# Side-chain substitutions in a minibinder against a bacterial iron chaperone

The target is a protein from Bacilli annotated as an iron chaperone, and its sequence here may cover a single domain. The site is a face of β-strands bordered by loops, the edge of a helix and the C-terminal tail. The binder is a helical minibinder of 93 residues.

Target sequence: METHQDFIDQLPTAEQQKRVHEVLTWIHSSFPNLEPVIKWNQPMFSHEDTYIIGLSTAKGHLSISPEVKALETFAGAIDQAGYSRAKGIFRIKWDEPVDYTLLEAIIQYNIDDKAGYKKFWR

Starting binder sequence: RSRLSKFLEKNDDKGLDRLFELLGKIDAKTEDMEKLKKKADEFLDKIKNKKISDEDFEKEVDQLIKAGDNIKFDDDQDNDKFIFIEIFGILDQ

A model of the two together, with the target as the first chain:
């Protein structure tokens, strides 16, 4: 798997393809300096060679991984948005609206917190 | 300039403790996940105790990443997938 479009194309339903395409497009258009990458067959965005955010899918939801530090920092806001959390991800059901204000805040936090960072992972 | 030396320059004792903390967030609901978690734990322990050669570090990192790439993650393993991605990404940088 080489591109974000390759990831979208293998999704089992048109609804999942549309949702994932919409979210990935929103991220890149809102943060044009992020670089789209594929690692472990998952779509991710990096900035200055550092990981910012990654996505995967499950039968019932979109999974979002902003690294454990960001997940812990935004735990309260994620809960207030109504999304379930695990230790390394939060989940948006396919029929739930995407909270783009929350997503923007998480991405901006990671860009700022990792400014000048020398490693891909925190 | 070995991969081990570069790794140790980037990851002090706090960095290793963070890797152990991340590993502790793995639920390991399958035999394959348990084996991978155990292999990663033993590998980190060798690094922490300075009981690994440059050659063995390189081999074991590559083996761990390859083992992780070969695991089929089911829907209920999405958390473990991203925790392993984070751990192996740190080991590979």
């Amino acid at each position: 798997m080489e591109t974000h479009q390759d990831f979208i194309d293998q999704l089992p339903t048109a609804e999942q393809q549309k949702r994932v395409h919409e979210v990935l497009t929103w991220i890149h258009s809102s943060f044009p300096n992020l670089e789209p990458v594929i690692k472990w067959n998952q779509p991710m965005f990096s900035h200055e060679d550092t990981y910012i955010i990654g996505l995967s899918t499950a039968k019932g939801h979109l999974s979002i991984s902003p690294e454990v530090k960001a997940l812990e920092t935004f735990a309260g806001a994620i809960d207030q948005a109504g999304y379930s959390r695990a230790k390394g991800i939060f989940r948006i059901k396919w029929d739930e609206p995407v909270d783009y204000t929350l997503l923007e805040a998480i991405i901006q936090y990671n860009i700022d917190d990792k400014a000048g960072y020398k490693k891909f992972w925190r | 300039r070995s991969r081990l030396s570069k790794f140790l320059e980037k990851n002090d004792d706090k960095g290793l403790d963070r890797l152990f903390e991340l590993l502790g967030k793995i639920d390991a609901k399958t035999e394959d996940m348990e084996k991978l978690k155990k292999k990663a734990d033993e590998f980190l322990d060798k690094i922490k105790n300075k009981k690994i050669s440059d050659e063995d570090f390189e081999k074991e990192v590559d083996q761990l990443i390859k083992a992780g790439d070969n695991i089929k993650f089911d829907d209920d393993q999405d958390n473990d997938k991203f925790i392993f991605i984070e751990i192996f990404g740190i080991l590979d940088q």

All structures and effects on binding described here are estimates from structure prediction, and none has been measured. Each design is made from, and compared with, the best design so far, called the template. Substitutions are always in the binder.

## 1. D69Q

After D69Q, the predicted affinity for the target is higher. Position 69 lies in the binder's fourth helix and rests against target W40 both before and after the substitution. The contacts therefore do not explain the gain, although a longer, neutral amide may be a better neighbour for an indole ring than a carboxylate is. This design becomes the template.

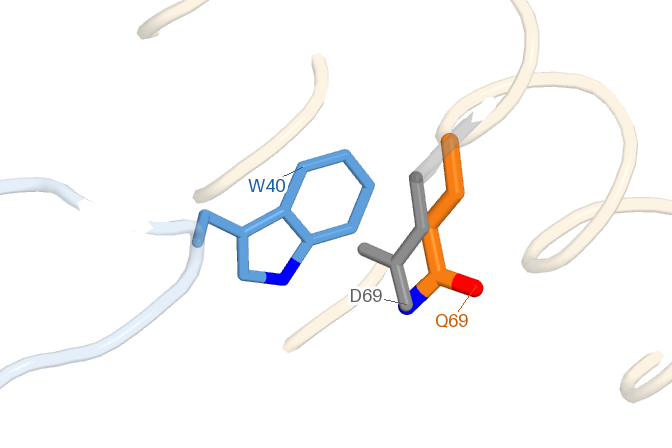
D69Q beside target W40, with the old side chain in gray, the new one in orange and the target in blue. Dashes in these pictures mark polar contacts in a single prediction; the text counts only contacts that most of the models share.

## 2. D78N + E86K

The computed outcome of D78N + E86K is a large loss of binding, and the binder can no longer be placed reliably on the target. Both positions are in the fifth helix. In the template, D78 forms a salt bridge with target R91, hydrogen bonds to H61 and S63, and lies against I89. E86 touches target W121 and sits close to the like-charged E67.

Asparagine keeps the shape of aspartate but lacks the charge to pair with arginine. That is a plausible cause, though the lysine may also contribute. Neither substitution is kept.

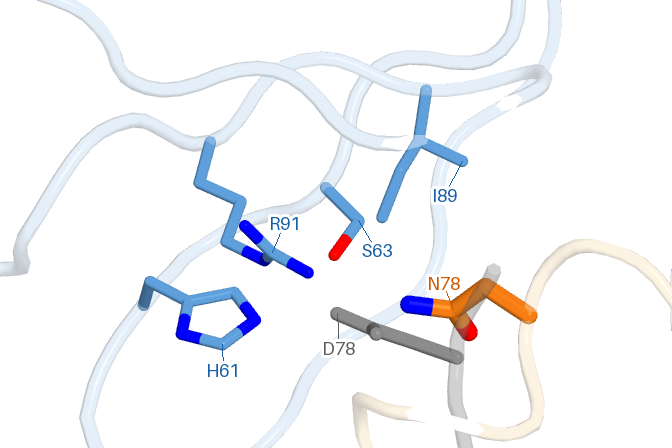
D78N with target H61, S63, I89 and R91.

## 3. G15D + E86H

With G15D + E86H in place, the binder is predicted to outbind the template. G15, in the second helix, has no consistent partner, whereas D15 forms a salt bridge with target K119. H86 retains the contact with target W121, adds a hydrogen bond to the backbone of R122 and removes a negative charge from beside E67.

Elsewhere, binder L22 and I83 lose their contacts with target V68 and G88, and binder K81 loses a hydrogen bond to S56. Both substitutions make chemical sense, so the gain cannot be assigned to either. Both enter the template.

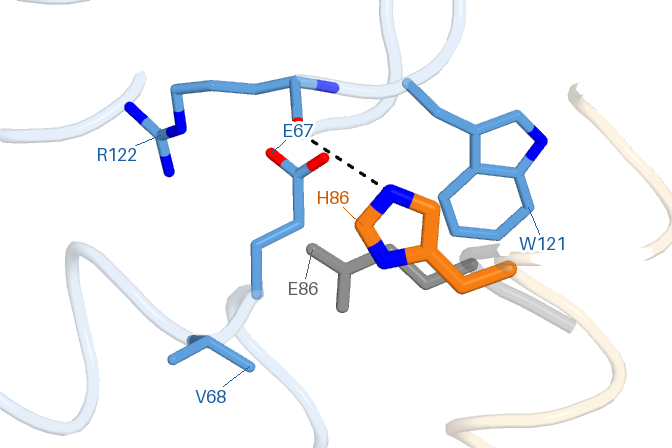
E86H among target E67, V68, W121 and R122.

## 4. K25A + N79A

Applied to this binder, K25A + N79A is predicted to be about neutral for binding. K25, in the second helix, lies against target V68 and K87 and pairs with E72, while A25 makes only a backbone hydrogen bond to K87. N79, in the fifth helix, touches target A86 and hydrogen bonds to the backbone of K87 and G88. A79 instead nestles against K87 and I89.

New hydrogen bonds, from binder D75 to the target G60 backbone and from binder K81 to S56, may offset the losses. Neither original side chain seems indispensable, and the template is unchanged.

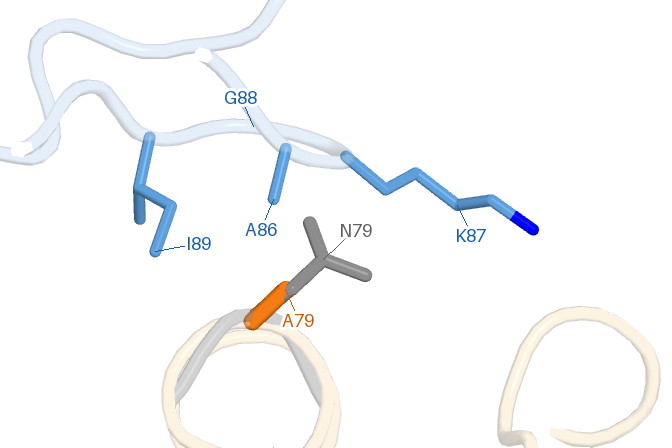
N79A alongside target A86, K87, G88 and I89.

## 5. I90V

In silico, the I90V variant's affinity declines relative to the template. Both residues touch target W121 from the fifth helix, but valine is one carbon shorter and may cover the ring less well. The model also loses the hydrogen bond from binder H86 to the target R122 backbone and the contacts of binder K25 with V68 and E72. I90 is retained.

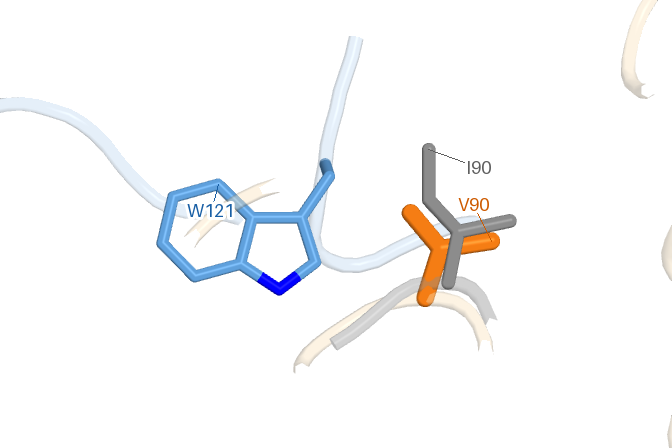
I90V next to target W121.

## 6. D15R + N79F

Swapped into the template, D15R + N79F severely impairs predicted binding and leaves no dependable model of the complex. Arginine puts a positive charge where D15 pairs with target K119. Phenylalanine cannot make the hydrogen bonds that N79 offers to the backbone of target K87 and G88.

Since design 4 tolerates alanine at 79, the bulk of the ring is a likelier problem than the missing bonds. Its effect cannot be separated from the charge reversal, and both substitutions are discarded.

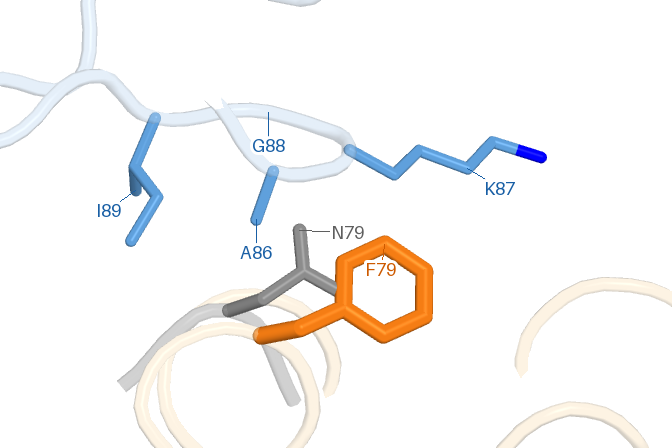
N79F and the target segment from A86 to I89.

## 7. H86G

After H86G, the modelled affinity is lower. The histidine's contact with target W121 and its hydrogen bond to the R122 backbone give way to a backbone hydrogen bond with W121. Binder K25 also loses its contacts with target V68, E72 and K87. Glycine offers no side chain to cover the tryptophan and tends to destabilise helices, either of which could account for the loss. H86 stays.

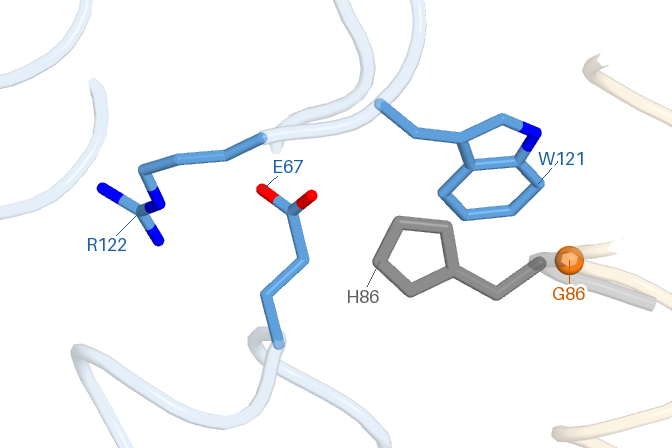
H86G with target E67, W121 and R122.

## 8. F82E

The predicted outcome of F82E is a loss of binding. F82 projects from the fifth helix onto the target's strands, covering G54, L55, S56, S65 and I89. Glutamate keeps the I89 contact and hydrogen bonds to S65, but leaves the rest of this patch. The salt bridges of binder D15 and K25 also disappear. The new bond probably does not repay the cost of partly burying a charge in place of a ring, and the substitution is dropped.

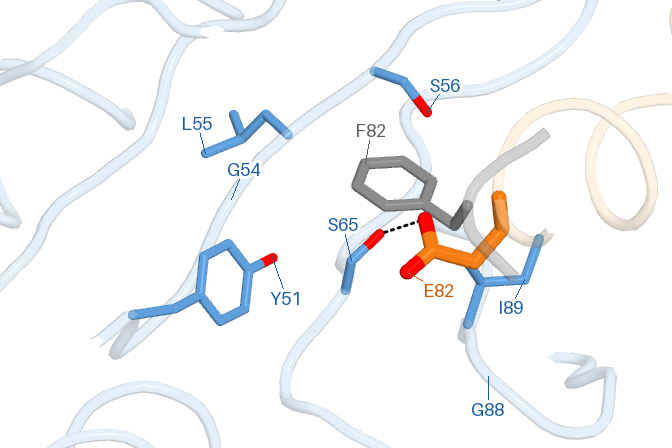
F82E over target Y51, G54, L55, S56, S65, G88 and I89.

## 9. G89P

With G89P in place, the binder is predicted to fall far short of the template, and its position on the target becomes uncertain. Binder G89 only grazes target W121, so little direct contact is at stake. Proline, however, lacks the amide hydrogen needed for helical hydrogen bonding, and probably distorts the fifth helix, which supplies much of the interface. Glycine is retained.

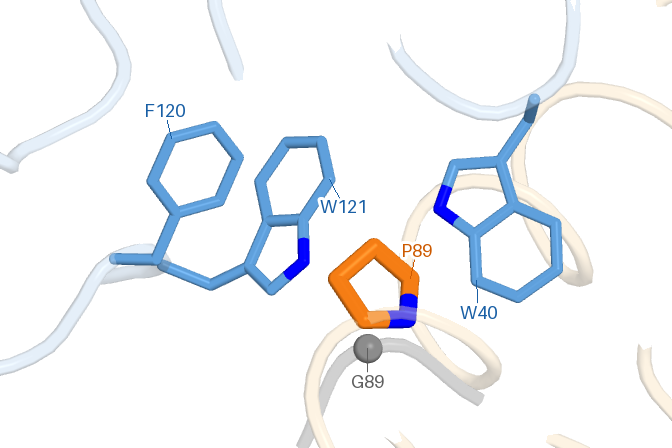
G89P near target W40, F120 and W121.

## 10. K81L + F82Y

Applied to this binder, K81L + F82Y is predicted to be detrimental to binding. At position 81, lysine and leucine both make only marginal contact with target Q42 and S56. The larger change is at 82, where tyrosine keeps I89 but leaves G54, L55, S56 and S65 for V68 and G88. Binder K25 again loses its contacts.

The added hydroxyl may not fit where the phenylalanine ring lies, although an effect of the leucine cannot be excluded. The template is unchanged.

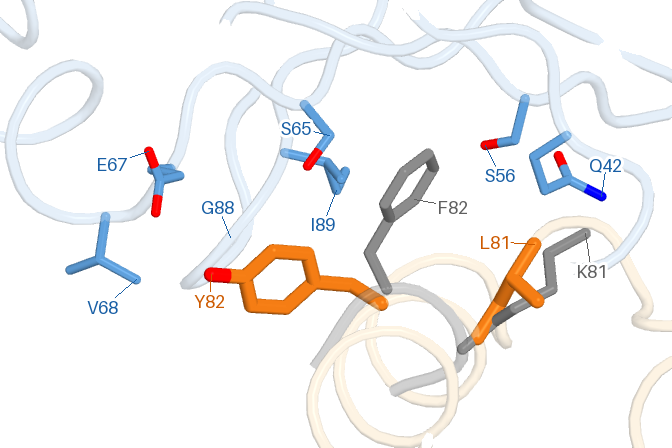
K81L + F82Y with target Q42, S56, S65, E67, V68, G88 and I89.

## 11. D78G + F82Y

In silico, the D78G + F82Y variant's affinity declines sharply, and no credible binding arrangement emerges. Glycine removes the side chain that bonds to target H61, S63 and R91, while tyrosine alters the ring covering the neighbouring strands.

Design 10 also carries Y82 and suffers a smaller loss. Together with design 2, this points to D78 as an anchor, although it is never substituted alone. Neither substitution is carried forward.

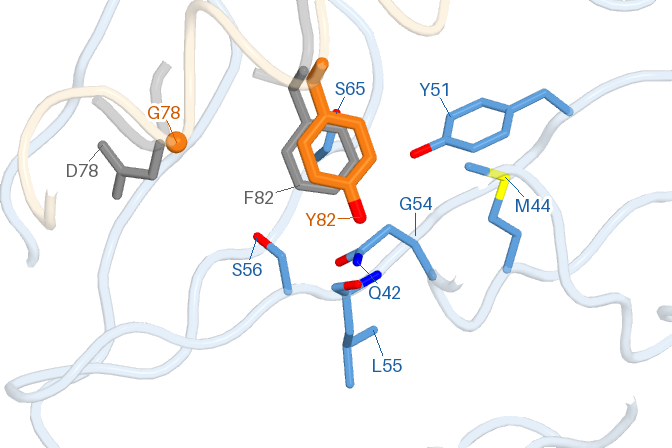
D78G + F82Y with target Q42, M44, Y51, G54, L55, S56 and S65.

## 12. F82Q + H86L

Swapped into the template, F82Q + H86L leaves predicted binding essentially unaltered. Q82 gives up most of the ring's contacts, but keeps target I89 and hydrogen bonds to Q42 and S65. L86 still lies against target W121, without the bond to R122. Binder K10 and Q93 gain contacts with the target's tail as the D15 and K25 salt bridges are lost.

The contrast with F82E suggests that this patch accepts a neutral polar group more readily than a charged one, though L86 may be compensating. The template stands.

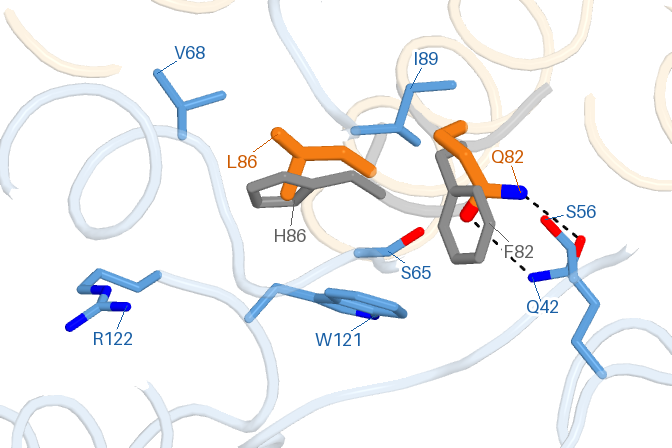
F82Q + H86L among target Q42, S56, S65, V68, I89, W121 and R122.

## 13. D75V

After D75V, the computed affinity is lower. D75 sits in the loop preceding the fifth helix, where it touches target A58 and K59 and hydrogen bonds to the K59 backbone. Valine keeps only the A58 contact. Its side chain cannot hydrogen bond and has no charge to complement the nearby lysine, which probably explains the loss. D75 is kept.

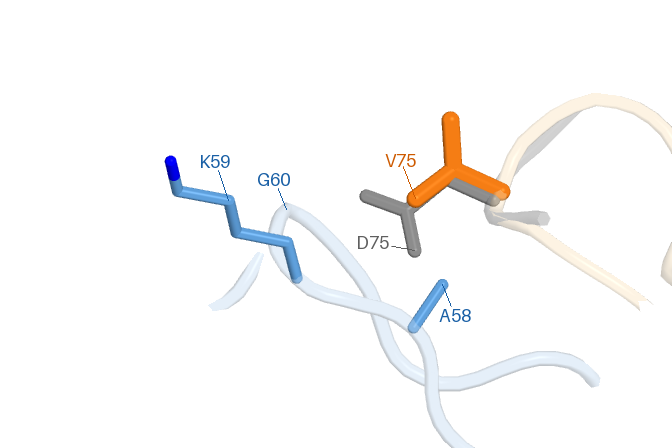
D75V beside target A58, K59 and G60.

## 14. Q69D

The modelled outcome of Q69D is a loss of binding. This substitution restores the starting residue, which now only brushes target W40 and N41, whereas glutamine rests against W40. Binder N79 also loses its hydrogen bond to the target K87 backbone, and binder K25 its contacts with V68 and E72. The result agrees with design 1 in favouring the longer, uncharged side chain, and Q69 remains.

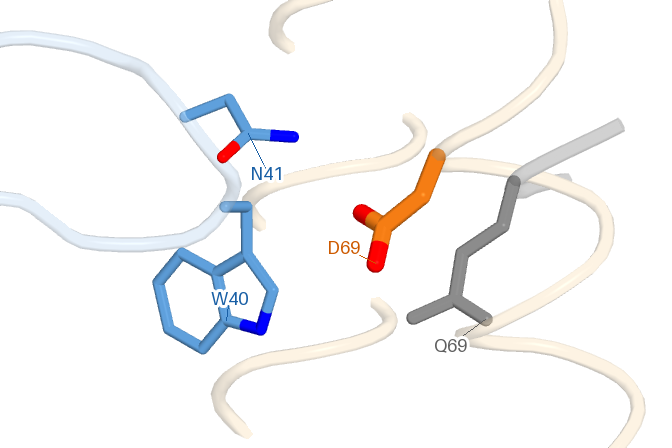
Q69D with target W40 and N41.

## 15. F82W

With F82W in place, the binder is expected to outbind the template. Tryptophan keeps the phenylalanine's contacts with target G54, L55, S56, S65 and I89, and extends to Q42, M44 and Y51. It also hydrogen bonds to S56. The small glycine and serine residues appear to leave room for a broad ring that carries its own hydrogen bond donor.

Binder I83 gains a contact with target K87, and binder K10 and Q93 with K119. The D15 and K25 salt bridges are lost despite the improvement, so neither seems essential. This design becomes the template.

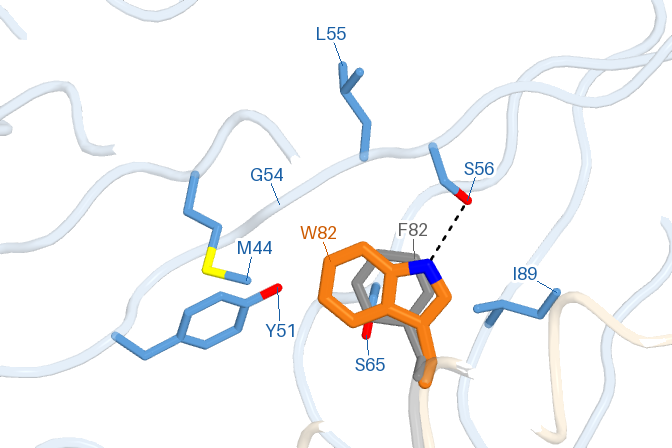
F82W over target M44, Y51, G54, L55, S56, S65 and I89.

## 16. K81E

Applied to this binder, K81E is predicted to be detrimental to binding. Lysine only skims target Q42 and S56, whereas glutamate makes a hydrogen bond to Q42. Elsewhere, binder I65 reaches target W40, but the contacts that K10, I83 and Q93 gain in design 15 disappear. The local contacts do not explain the decline, and a new hydrogen bond evidently need not improve the whole interface. K81 is retained.

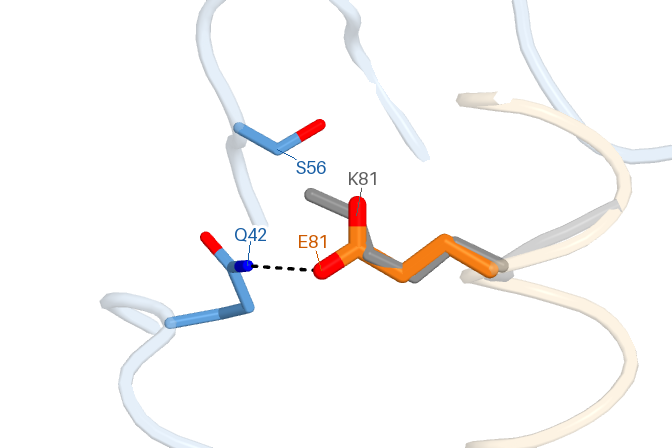
K81E next to target Q42 and S56.

## 17. D75T + I85S

In silico, the D75T + I85S variant's affinity falls far below that of the template. T75 loses the hydrogen bond to the target K59 backbone and is only loosely in touch with A58, K59 and H61. I85, in the fifth helix, spans target W40 and W121, while the small, polar serine reaches only W40. Binder W82 also loses target Q42 and M44.

The interface thus seems to weaken at separate points, and the share of each substitution is unknown. Both are discarded.

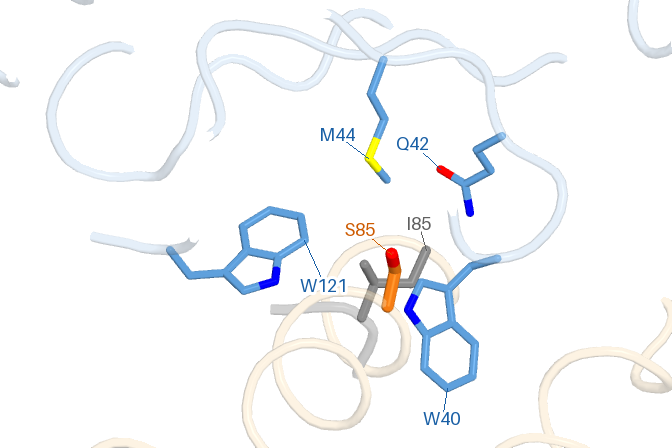
I85S among target W40, Q42, M44 and W121.

## 18. K10N

Swapped into the template, K10N boosts predicted binding. K10, in the first helix, lies against target K119 and makes a backbone hydrogen bond to it, whereas asparagine is only just in contact. Reduced contact does not itself explain a gain, but removing a positive charge from beside another lysine may relieve repulsion. The substitution is kept.

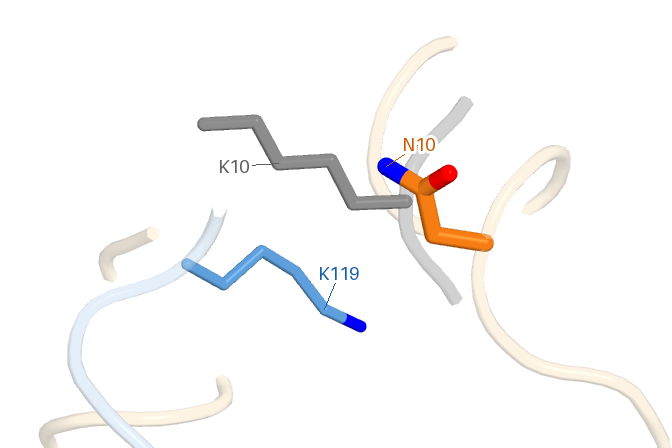
K10N beside target K119.

## The resulting binder

Design 18 is the best overall. It carries K10N, G15D, D69Q, F82W and E86H, has a confidently modelled interface, and is predicted to bind far better than the starting design.

Final binder sequence: RSRLSKFLENNDDKDLDRLFELLGKIDAKTEDMEKLKKKADEFLDKIKNKKISDEDFEKEVDQLIKAGQNIKFDDDQDNDKWIFIHIFGILDQ

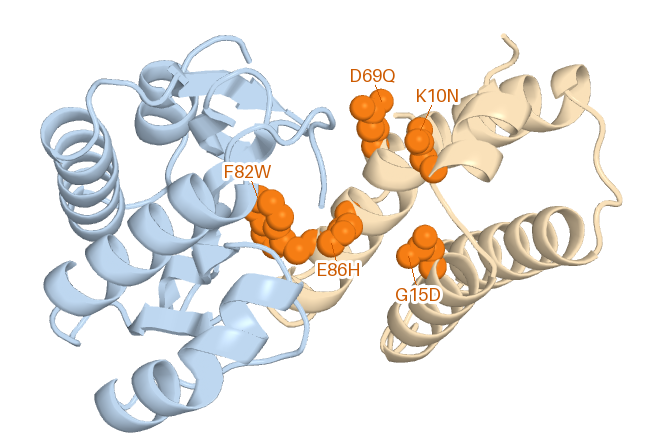
The final complex, with the target in pale blue, the binder in pale orange and side chains that differ from the start as orange spheres.

## What the predictions favour

The fifth helix and the loop before it carry most of the interface. At binder position 82, the predictions favour tryptophan, which covers the target's strands and hydrogen bonds to S56. They favour keeping aspartate at 78, facing target H61, S63 and R91, and at 75, against the K59 backbone.

Around target W40 and W121, the preference is for substantial, uncharged side chains: glutamine at binder position 69, isoleucine at 85 and 90, and histidine at 86, where leucine may also serve. Position 79 appears to suit asparagine or alanine. Near target K119, asparagine is preferred to lysine at binder position 10, while the salt bridges of binder D15 and K25 seem dispensable.

The predictions argue against proline in the fifth helix, glutamate at 81 or 82, valine at 75, and smaller side chains against W121. On the less certain evidence of paired substitutions, they also discourage removing the charge at 78, tyrosine at 82, a bulky ring at 79 and arginine at 15.